The target is a probable chorismate pyruvate-lyase from Ferrimonas.

Target sequence: MTATTLEALNQADVHPVIDLTLPPGKLLPWLQDKGSLTLKLKALCRRFEVEPLQEGVGPALQPGPGWDLGQSLWQRVVLLKLDGVPWVYAITEVPGSTLASSTIDFPNLGNQPLGERLFASGSLVRGPLQVCRYGGRSSASLQAKKLGYPVADGLWGRQREFELEGQSLRVSEVFLPPAYQTLLLSA

Starting minibinder sequence: QVTIEMVAPGDNFSEDNALLRSLLRRGLTVTVTARLPDGRIKRVEYRQRSEDDVIVRFLPDLPRARR

Folding the sequences together gives this model.
Amino acid sequence: MTATTLEALNQADVHPVIDLTLPPGKLLPWLQDKGSLTLKLKALCRRFEVEPLQEGVGPALQPGPGWDLGQSLWQRVVLLKLDGVPWVYAITEVPGSTLASSTIDFPNLGNQPLGERLFASGSLVRGPLQVCRYGGRSSASLQAKKLGYPVADGLWGRQREFELEGQSLRVSEVFLPPAYQTLLLSA
Amino acid sequence: QVTIEMVAPGDNFSEDNALLRSLLRRGLTVTVTARLPDGRIKRVEYRQRSEDDVIVRFLPDLPRARR
Repeated sequence: MTATTLEALNQADVHPVIDLTLPPGKLLPWLQDKGSLTLKLKALCRRFEVEPLQEGVGPALQPGPGWDLGQSLWQRVVLLKLDGVPWVYAITEVPGSTLASSTIDFPNLGNQPLGERLFASGSLVRGPLQVCRYGGRSSASLQAKKLGYPVADGLWGRQREFELEGQSLRVSEVFLPPAYQTLLLSA
Repeated sequence: QVTIEMVAPGDNFSEDNALLRSLLRRGLTVTVTARLPDGRIKRVEYRQRSEDDVIVRFLPDLPRARR
């Protein structure tokens, strides 16, 4: 009964064309920063936490650096929380070949900052950093709604491709409403 | 490739653009060129990555020519 009510609300929100606006000006520098997002986030809080939501191997739902659609892909989804507040929905996508050959033990990252592990390994960032609009039906937007934040038609985030000694992976970082509000208010 | 030209009220604008969405869903790469009140020309490139995701690339602003 409660689940049916929630689905009815979701159906009522499935109307309009996604509004593709520019991101707010104060958010853009964060979206385009080629440095460690984790380090920047840690500087804004007393307590930085990683909350795992999902982890597993499955077929890729999109092609990526070093994998085709449907290829076996390890995926980890986490929330990055600042003082208990979820700011970022992060997705790490690692093909099986990268898992097998990498010096980074991705399944055992736990709560370690991925960005710091990548830079400490001496890897070079060779793929583009791409700003992305994640629509209202995206997993990030659905998670924001589940957390109780209103999301009209999407969220802003970024995807970043990495290569470590010929081994590819992709990291996506989607800003959630609390981060947006805080970043717009700080000067 | 398709270009949409517009006049924008300022640097930080929002517009629901059904034409842009239609073109993107057809697999086209769309460049939006917007003239700002101060004469700068902002350019943004959009491309559909998946059903729910759009890649956004900010191109360098164009200065006012011959100024």

All structures are computed models, and the binding outcomes drawn from them are predictions rather than measurements.

Looking at Asp52Asn in trial 1, the predicted binding verdict is unfavorable. The mutation removes a negative charge from a binder loop. Neither this variant nor the starting design can be placed reliably on the target, so contacts cannot explain the result. The starting design remains the current lead.

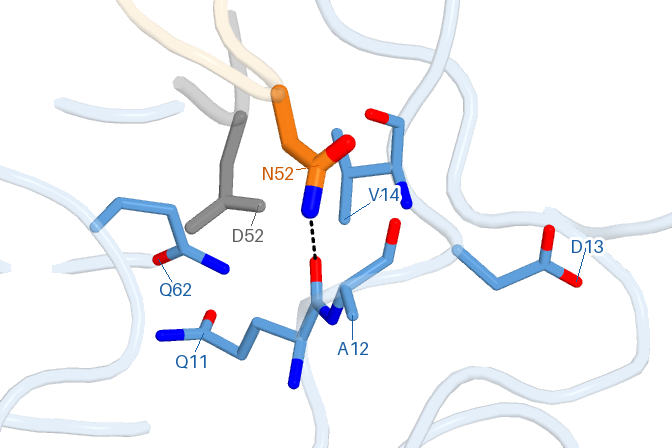
Asp52Asn with the binders superimposed, showing the old side chain in gray, the new one in orange, and target Gln11, Asp13, Val14 and Gln62 in blue. Throughout, dashed lines are the polar contacts of just the one model drawn; the text goes by what most predictions agree on, which may be fewer bonds.

If Leu24Trp is engineered into the binder, as in trial 2, the target is expected to find it a looser partner. A bulky indole enters the binder's helix, but the binding mode stays uncertain and offers no structural explanation. Leu24 is retained.

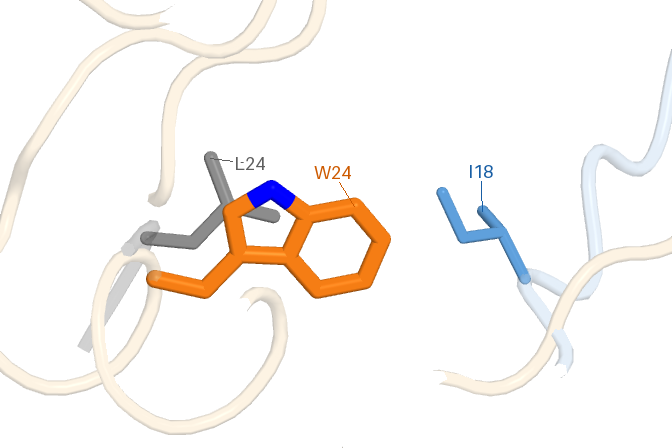
Leu24Trp with the binders superimposed, alongside target Ile18.

If the binder takes on Arg21Asn and Asp52Gln together, as in trial 3, its predicted engagement with the target is greatly enhanced, and a defined binding mode emerges. In the binder's helix, Asn21 rests against target Val17 and Ile18 and hydrogen-bonds to the Ile18 backbone. Binder Gln52 pairs backbone to backbone with target Gly135 and hydrogen-bonds to the main chain of Gly136, Arg137 and Ser138. Neutral amides are plausible partners for exposed loop backbone, but this trial cannot divide the credit. Both mutations enter the current lead.

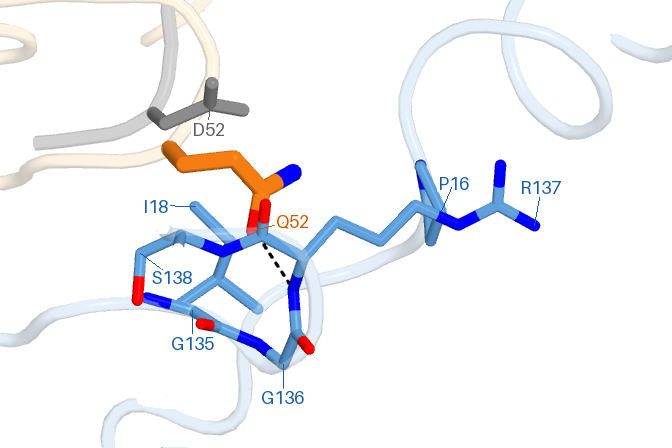
Asp52Gln with target Gly135, Gly136, Arg137 and Ser138.

As a result of Asn17His in trial 4, predicted affinity roughly holds. Both helix residues hydrogen-bond to target Asp19. Histidine trades a hydrogen bond to the target Leu20 backbone for packing against Leu20 and Thr21, while binder Ser14 loses its packing against that threonine. The changes appear to cancel, and Asn17 stays.

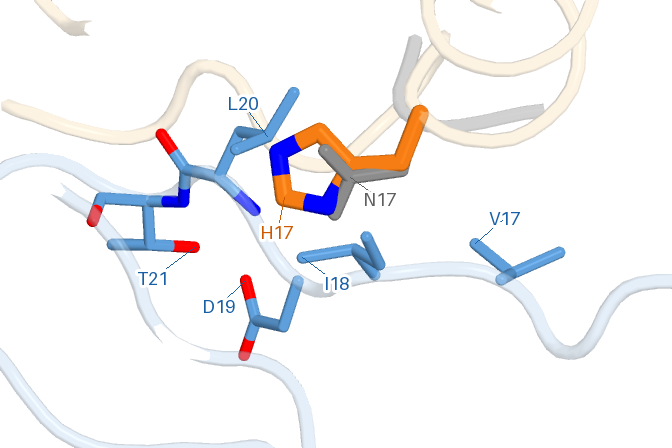
Asn17His with target Asp19, Leu20 and Thr21.

The takeaway for Asp11Leu in trial 5 is that modeled binding deteriorates. The loop aspartate only grazes target Leu22, and leucine makes similarly faint contact with target Pro16 and Leu20. The binder shifts, and its Ser14 no longer lies against target Thr21. The added hydrophobic surface seems to find little to bury against, and the mutation is dropped.

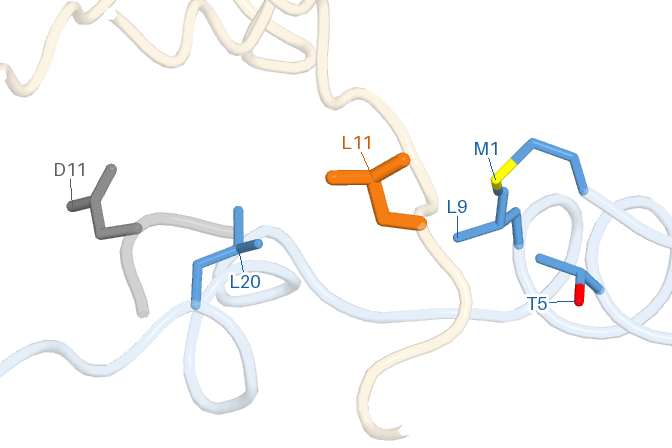
Asp11Leu with the binders superimposed, alongside target Met1, Thr5, Leu9 and Leu20.

For Asp53Val in trial 6, the computed binding verdict is favorable. In the binder's fourth strand, aspartate hydrogen-bonds to target Gln62 and contacts Tyr134, whereas valine sits against both Cys132 and Tyr134. A branched, nonpolar side chain probably suits this patch and the strand conformation, outweighing the loss of that hydrogen bond and of packing between binder Arg49 and target Gln62. Val53 joins the current lead.

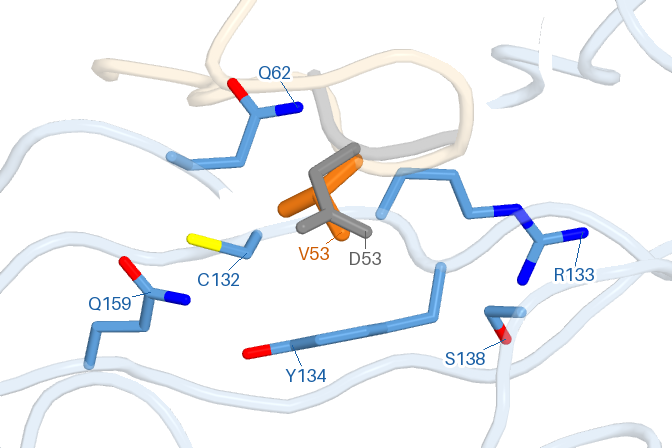
Asp53Val with target Gln62, Cys132 and Tyr134.

With Asn12Ser and Phe58Lys engineered into the binder in trial 7, the target is predicted to find it a looser partner. Binder loop position 12 is peripheral with either residue. Phe58, in the fourth strand, lies against target Leu22, Pro23, Leu28 and Val131, while lysine finds no lasting contact. The binder moves, and its Asn17, Arg25 and Gln52 lose hydrogen bonds to the target backbone. Removing the ring from a hydrophobic patch is a plausible cause, although neither mutation is tested alone. Both are discarded.

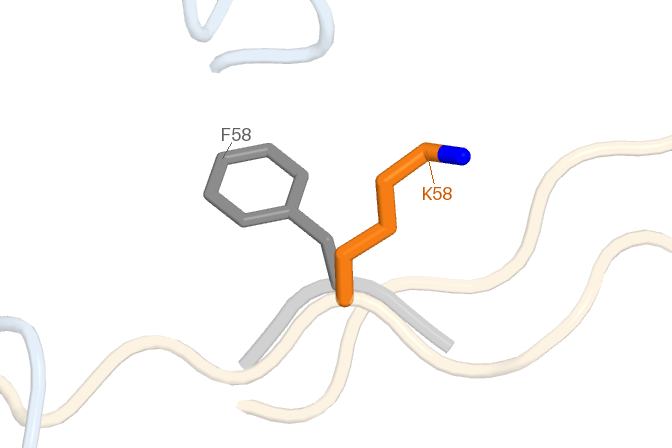
Phe58Lys with the binders superimposed and no target residue near enough to be drawn.

If the binder takes on Leu24Phe, as in trial 8, its engagement is expected to be severely impaired. Leucine only brushes target Leu20. Phenylalanine makes fuller contact, but the binder repositions. Its Asn21 loses packing against target Ile18 and its Arg25 loses a hydrogen bond to target Pro16, while gains such as a salt bridge from binder Glu51 to target Arg137 apparently fail to compensate. Together with trial 2, this suggests that aromatic residues are too bulky here. Leu24 stays.

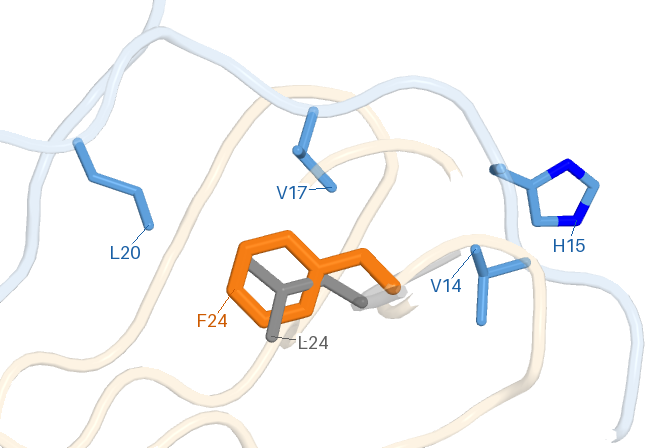
Leu24Phe with the binders superimposed, alongside target Val14, His15, Val17 and Leu20.

As a result of Val53Phe in trial 9, computed affinity decreases. The ring keeps contact with target Cys132 and Tyr134 and also reaches Gln62 and Gln159. Despite other gains, hydrogen bonds from binder Arg49 to target Gln159 and from binder Arg25 to target Pro16 disappear, as does packing between binder Gln52 and target Gly135. The larger residue may disturb the surrounding fit, and the current lead keeps Val53.

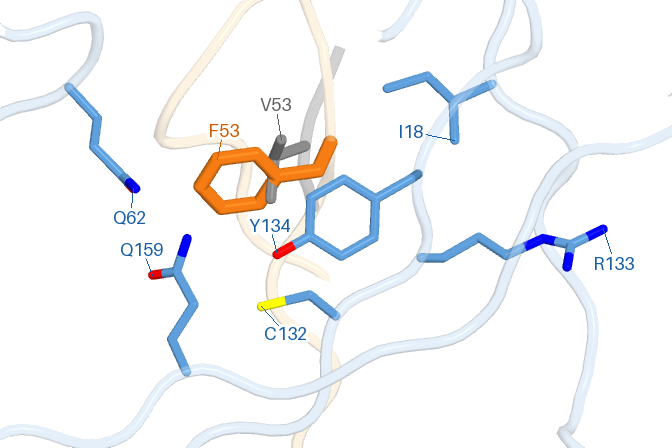
Val53Phe with target Gln62, Cys132, Tyr134 and Gln159.

The takeaway for Gln52Asp in trial 10 is that predicted binding holds about steady. The restored aspartate keeps the backbone pairing with target Gly135 and still rests against Arg137 and Ser138, but lacks glutamine's other hydrogen bonds to that loop. Those bonds therefore seem dispensable, which points to Arg21Asn as the main contributor in trial 3. Gln52 is carried forward.

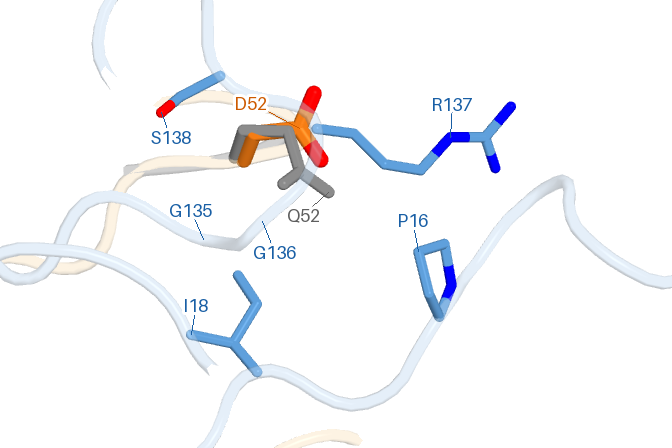
Gln52Asp with target Gly135, Gly136, Arg137 and Ser138.

Looking at Val54Glu in trial 11, the predicted binding verdict is strongly unfavorable. Both residues pair their backbone, in the fourth strand, with target Arg133. Glutamate adds a salt bridge to that arginine but gives up valine's contact with target Leu20. The binder shifts, and its Asn17 and Asn21 lose their hydrogen bonds to the target backbone. Nonpolar packing appears to matter more here than charge pairing, and Val54 is retained.

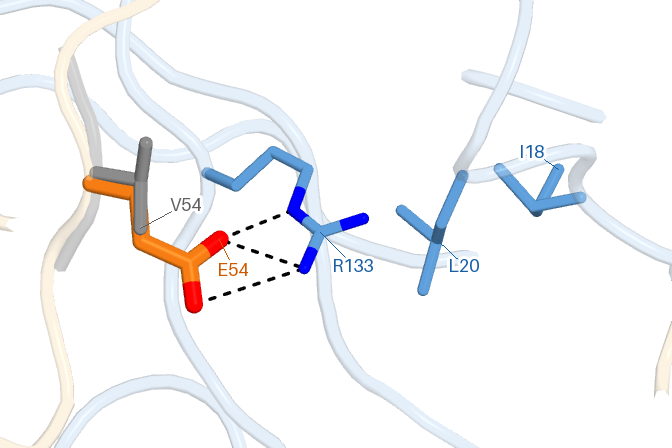
Val54Glu with target Ile18, Leu20 and Arg133.

If Asn21Ile is built into the binder, as in trial 12, the target is expected to hold it more loosely. The isoleucine side chain cannot hydrogen-bond to the target Ile18 backbone, and it contacts target Gln11 instead of Val17 and Ile18. The binder settles differently, and its Phe13, Asn17 and Leu20 lose interactions with the same target loop. The amide probably helps position the helix, and Asn21 stays.

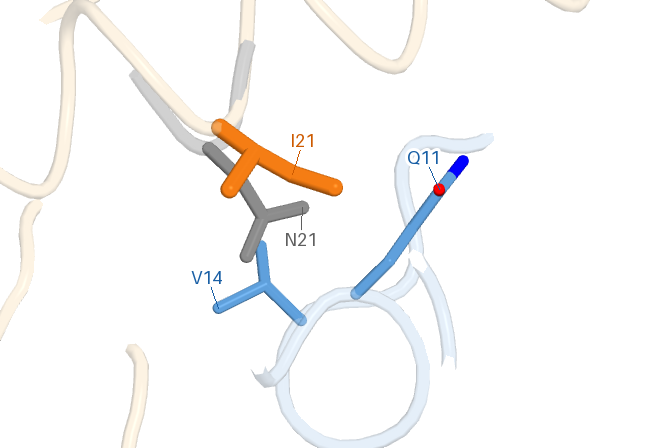
Asn21Ile with the binders superimposed, alongside target Gln11 and Val14.

When the binder takes on Glu15Pro in trial 13, its modeled engagement is enhanced. Glutamate, in the loop before the helix, has no persistent partner on the target, whereas proline lies against target Leu20. Binder Tyr46 gains a hydrogen bond to that leucine's backbone, although binder Gln52 loses one to target Gly136. Proline may help by adding nonpolar contact and stiffening the loop. It joins the current lead.

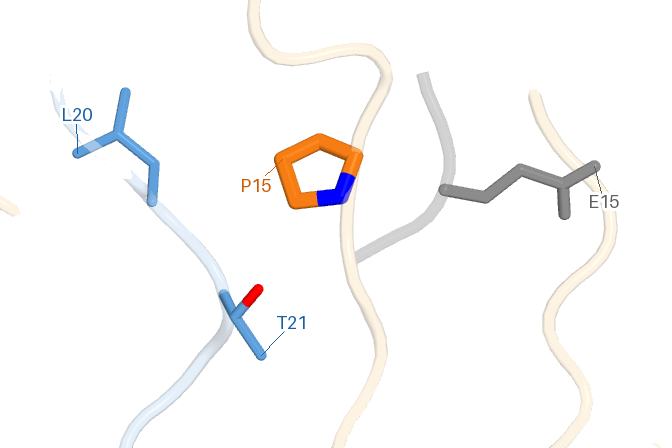
Glu15Pro with target Leu20 and Thr21.

As a result of Arg26Glu and Val54Leu in trial 14, predicted affinity decreases. Binder helix position 26 makes no sustained target contact with either charge. Leu54 preserves valine's interactions with target Leu20 and Arg133 and also reaches Ile18, while binder Phe58 exchanges contact with target Leu22 for Val131. Either the charge reversal or the longer strand residue could be responsible, and the contacts do not settle which. Neither is kept.

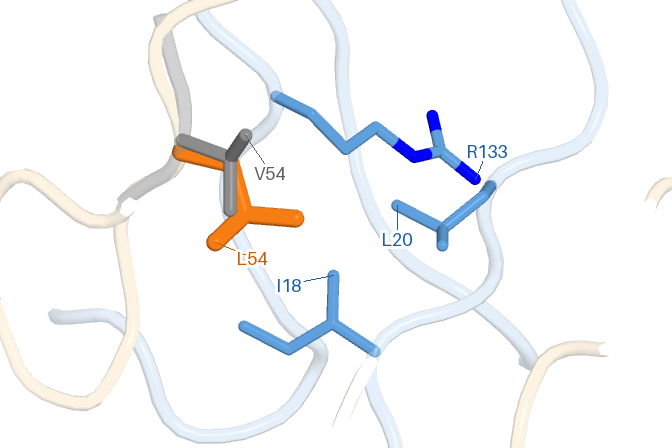
Val54Leu with target Ile18, Leu20 and Arg133.

For Arg25Glu in trial 15, the takeaway is that computed binding stays about level. From the binder's helix, arginine lies against target His15 and hydrogen-bonds to the Pro16 backbone, while glutamate only skims His15. Binder Gln52 regains its bond to target Gly136, so the arginine contacts may be either minor or offset. The current lead keeps Arg25.

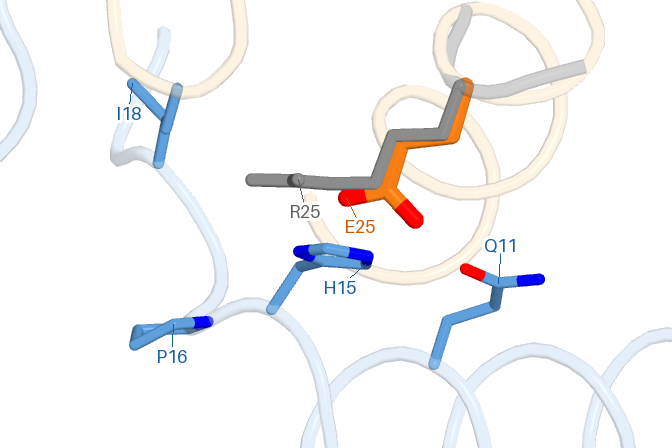
Arg25Glu with target Gln11, His15, Pro16 and Ile18.

Looking at Val53Asp in trial 16, the modeled binding verdict is unfavorable. Aspartate still contacts target Tyr134 but not Cys132, and binder Arg49 loses a hydrogen bond to target Gln130. Contacts gained elsewhere do not appear to make up the difference. The reversal agrees with trial 6 in suggesting a preference for a compact nonpolar residue, and Val53 stays.

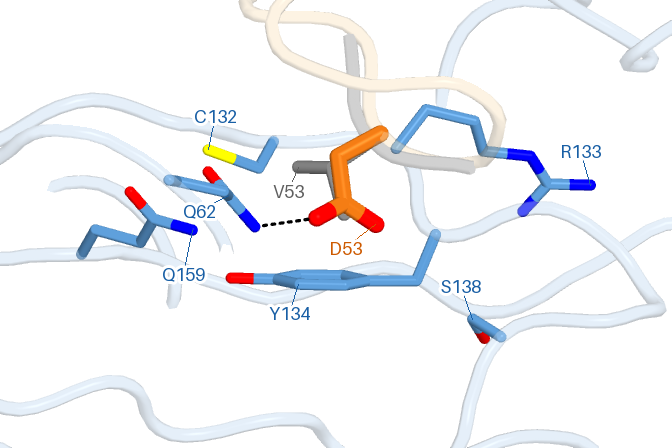
Val53Asp with target Gln62, Cys132 and Tyr134.

The best design in the series comes from trial 13. It carries Glu15Pro, Arg21Asn, Asp52Gln and Asp53Val, has a confidently modeled interface, and is predicted to bind far better than the starting design.

Final sequence: QVTIEMVAPGDNFSPDNALLNSLLRRGLTVTVTARLPDGRIKRVEYRQRSEQVVIVRFLPDLPRARR

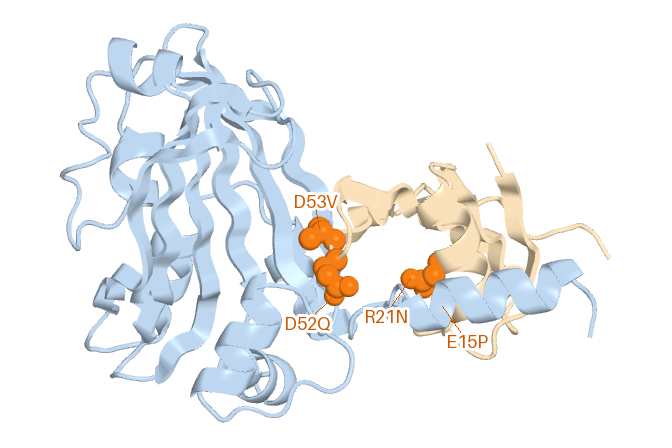
The whole final complex, with the target in pale blue, the binder in pale orange and the side chains that differ from the start as orange spheres.

The predictions favor a binder that engages both the target strand from Gln130 to Tyr134 and the target loop from His15 to Pro23. Along the strand and just beyond it, binder positions 56, 54 and 52 pair their backbones with target Val131, Arg133 and Gly135. Compact nonpolar side chains are favored here, with Val53 against target Cys132 and Tyr134 and Val54 against target Leu20. Binder Phe58 covers a nearby hydrophobic patch and is probably worth preserving. Along the loop, the models favor a small amide at binder position 21 to bond with the target backbone, a hydrogen-bonding asparagine or histidine at 17, and proline at 15 against target Leu20. Binder position 52 accepts glutamine or aspartate, and position 25 accepts arginine or glutamate.

The predictions disfavor acidic residues at binder positions 53 and 54, aromatic bulk at 24 and 53, leucine at 11, and isoleucine or probably arginine at 21. An added contact or salt bridge is not expected to help if it displaces the binder's helix from the target loop.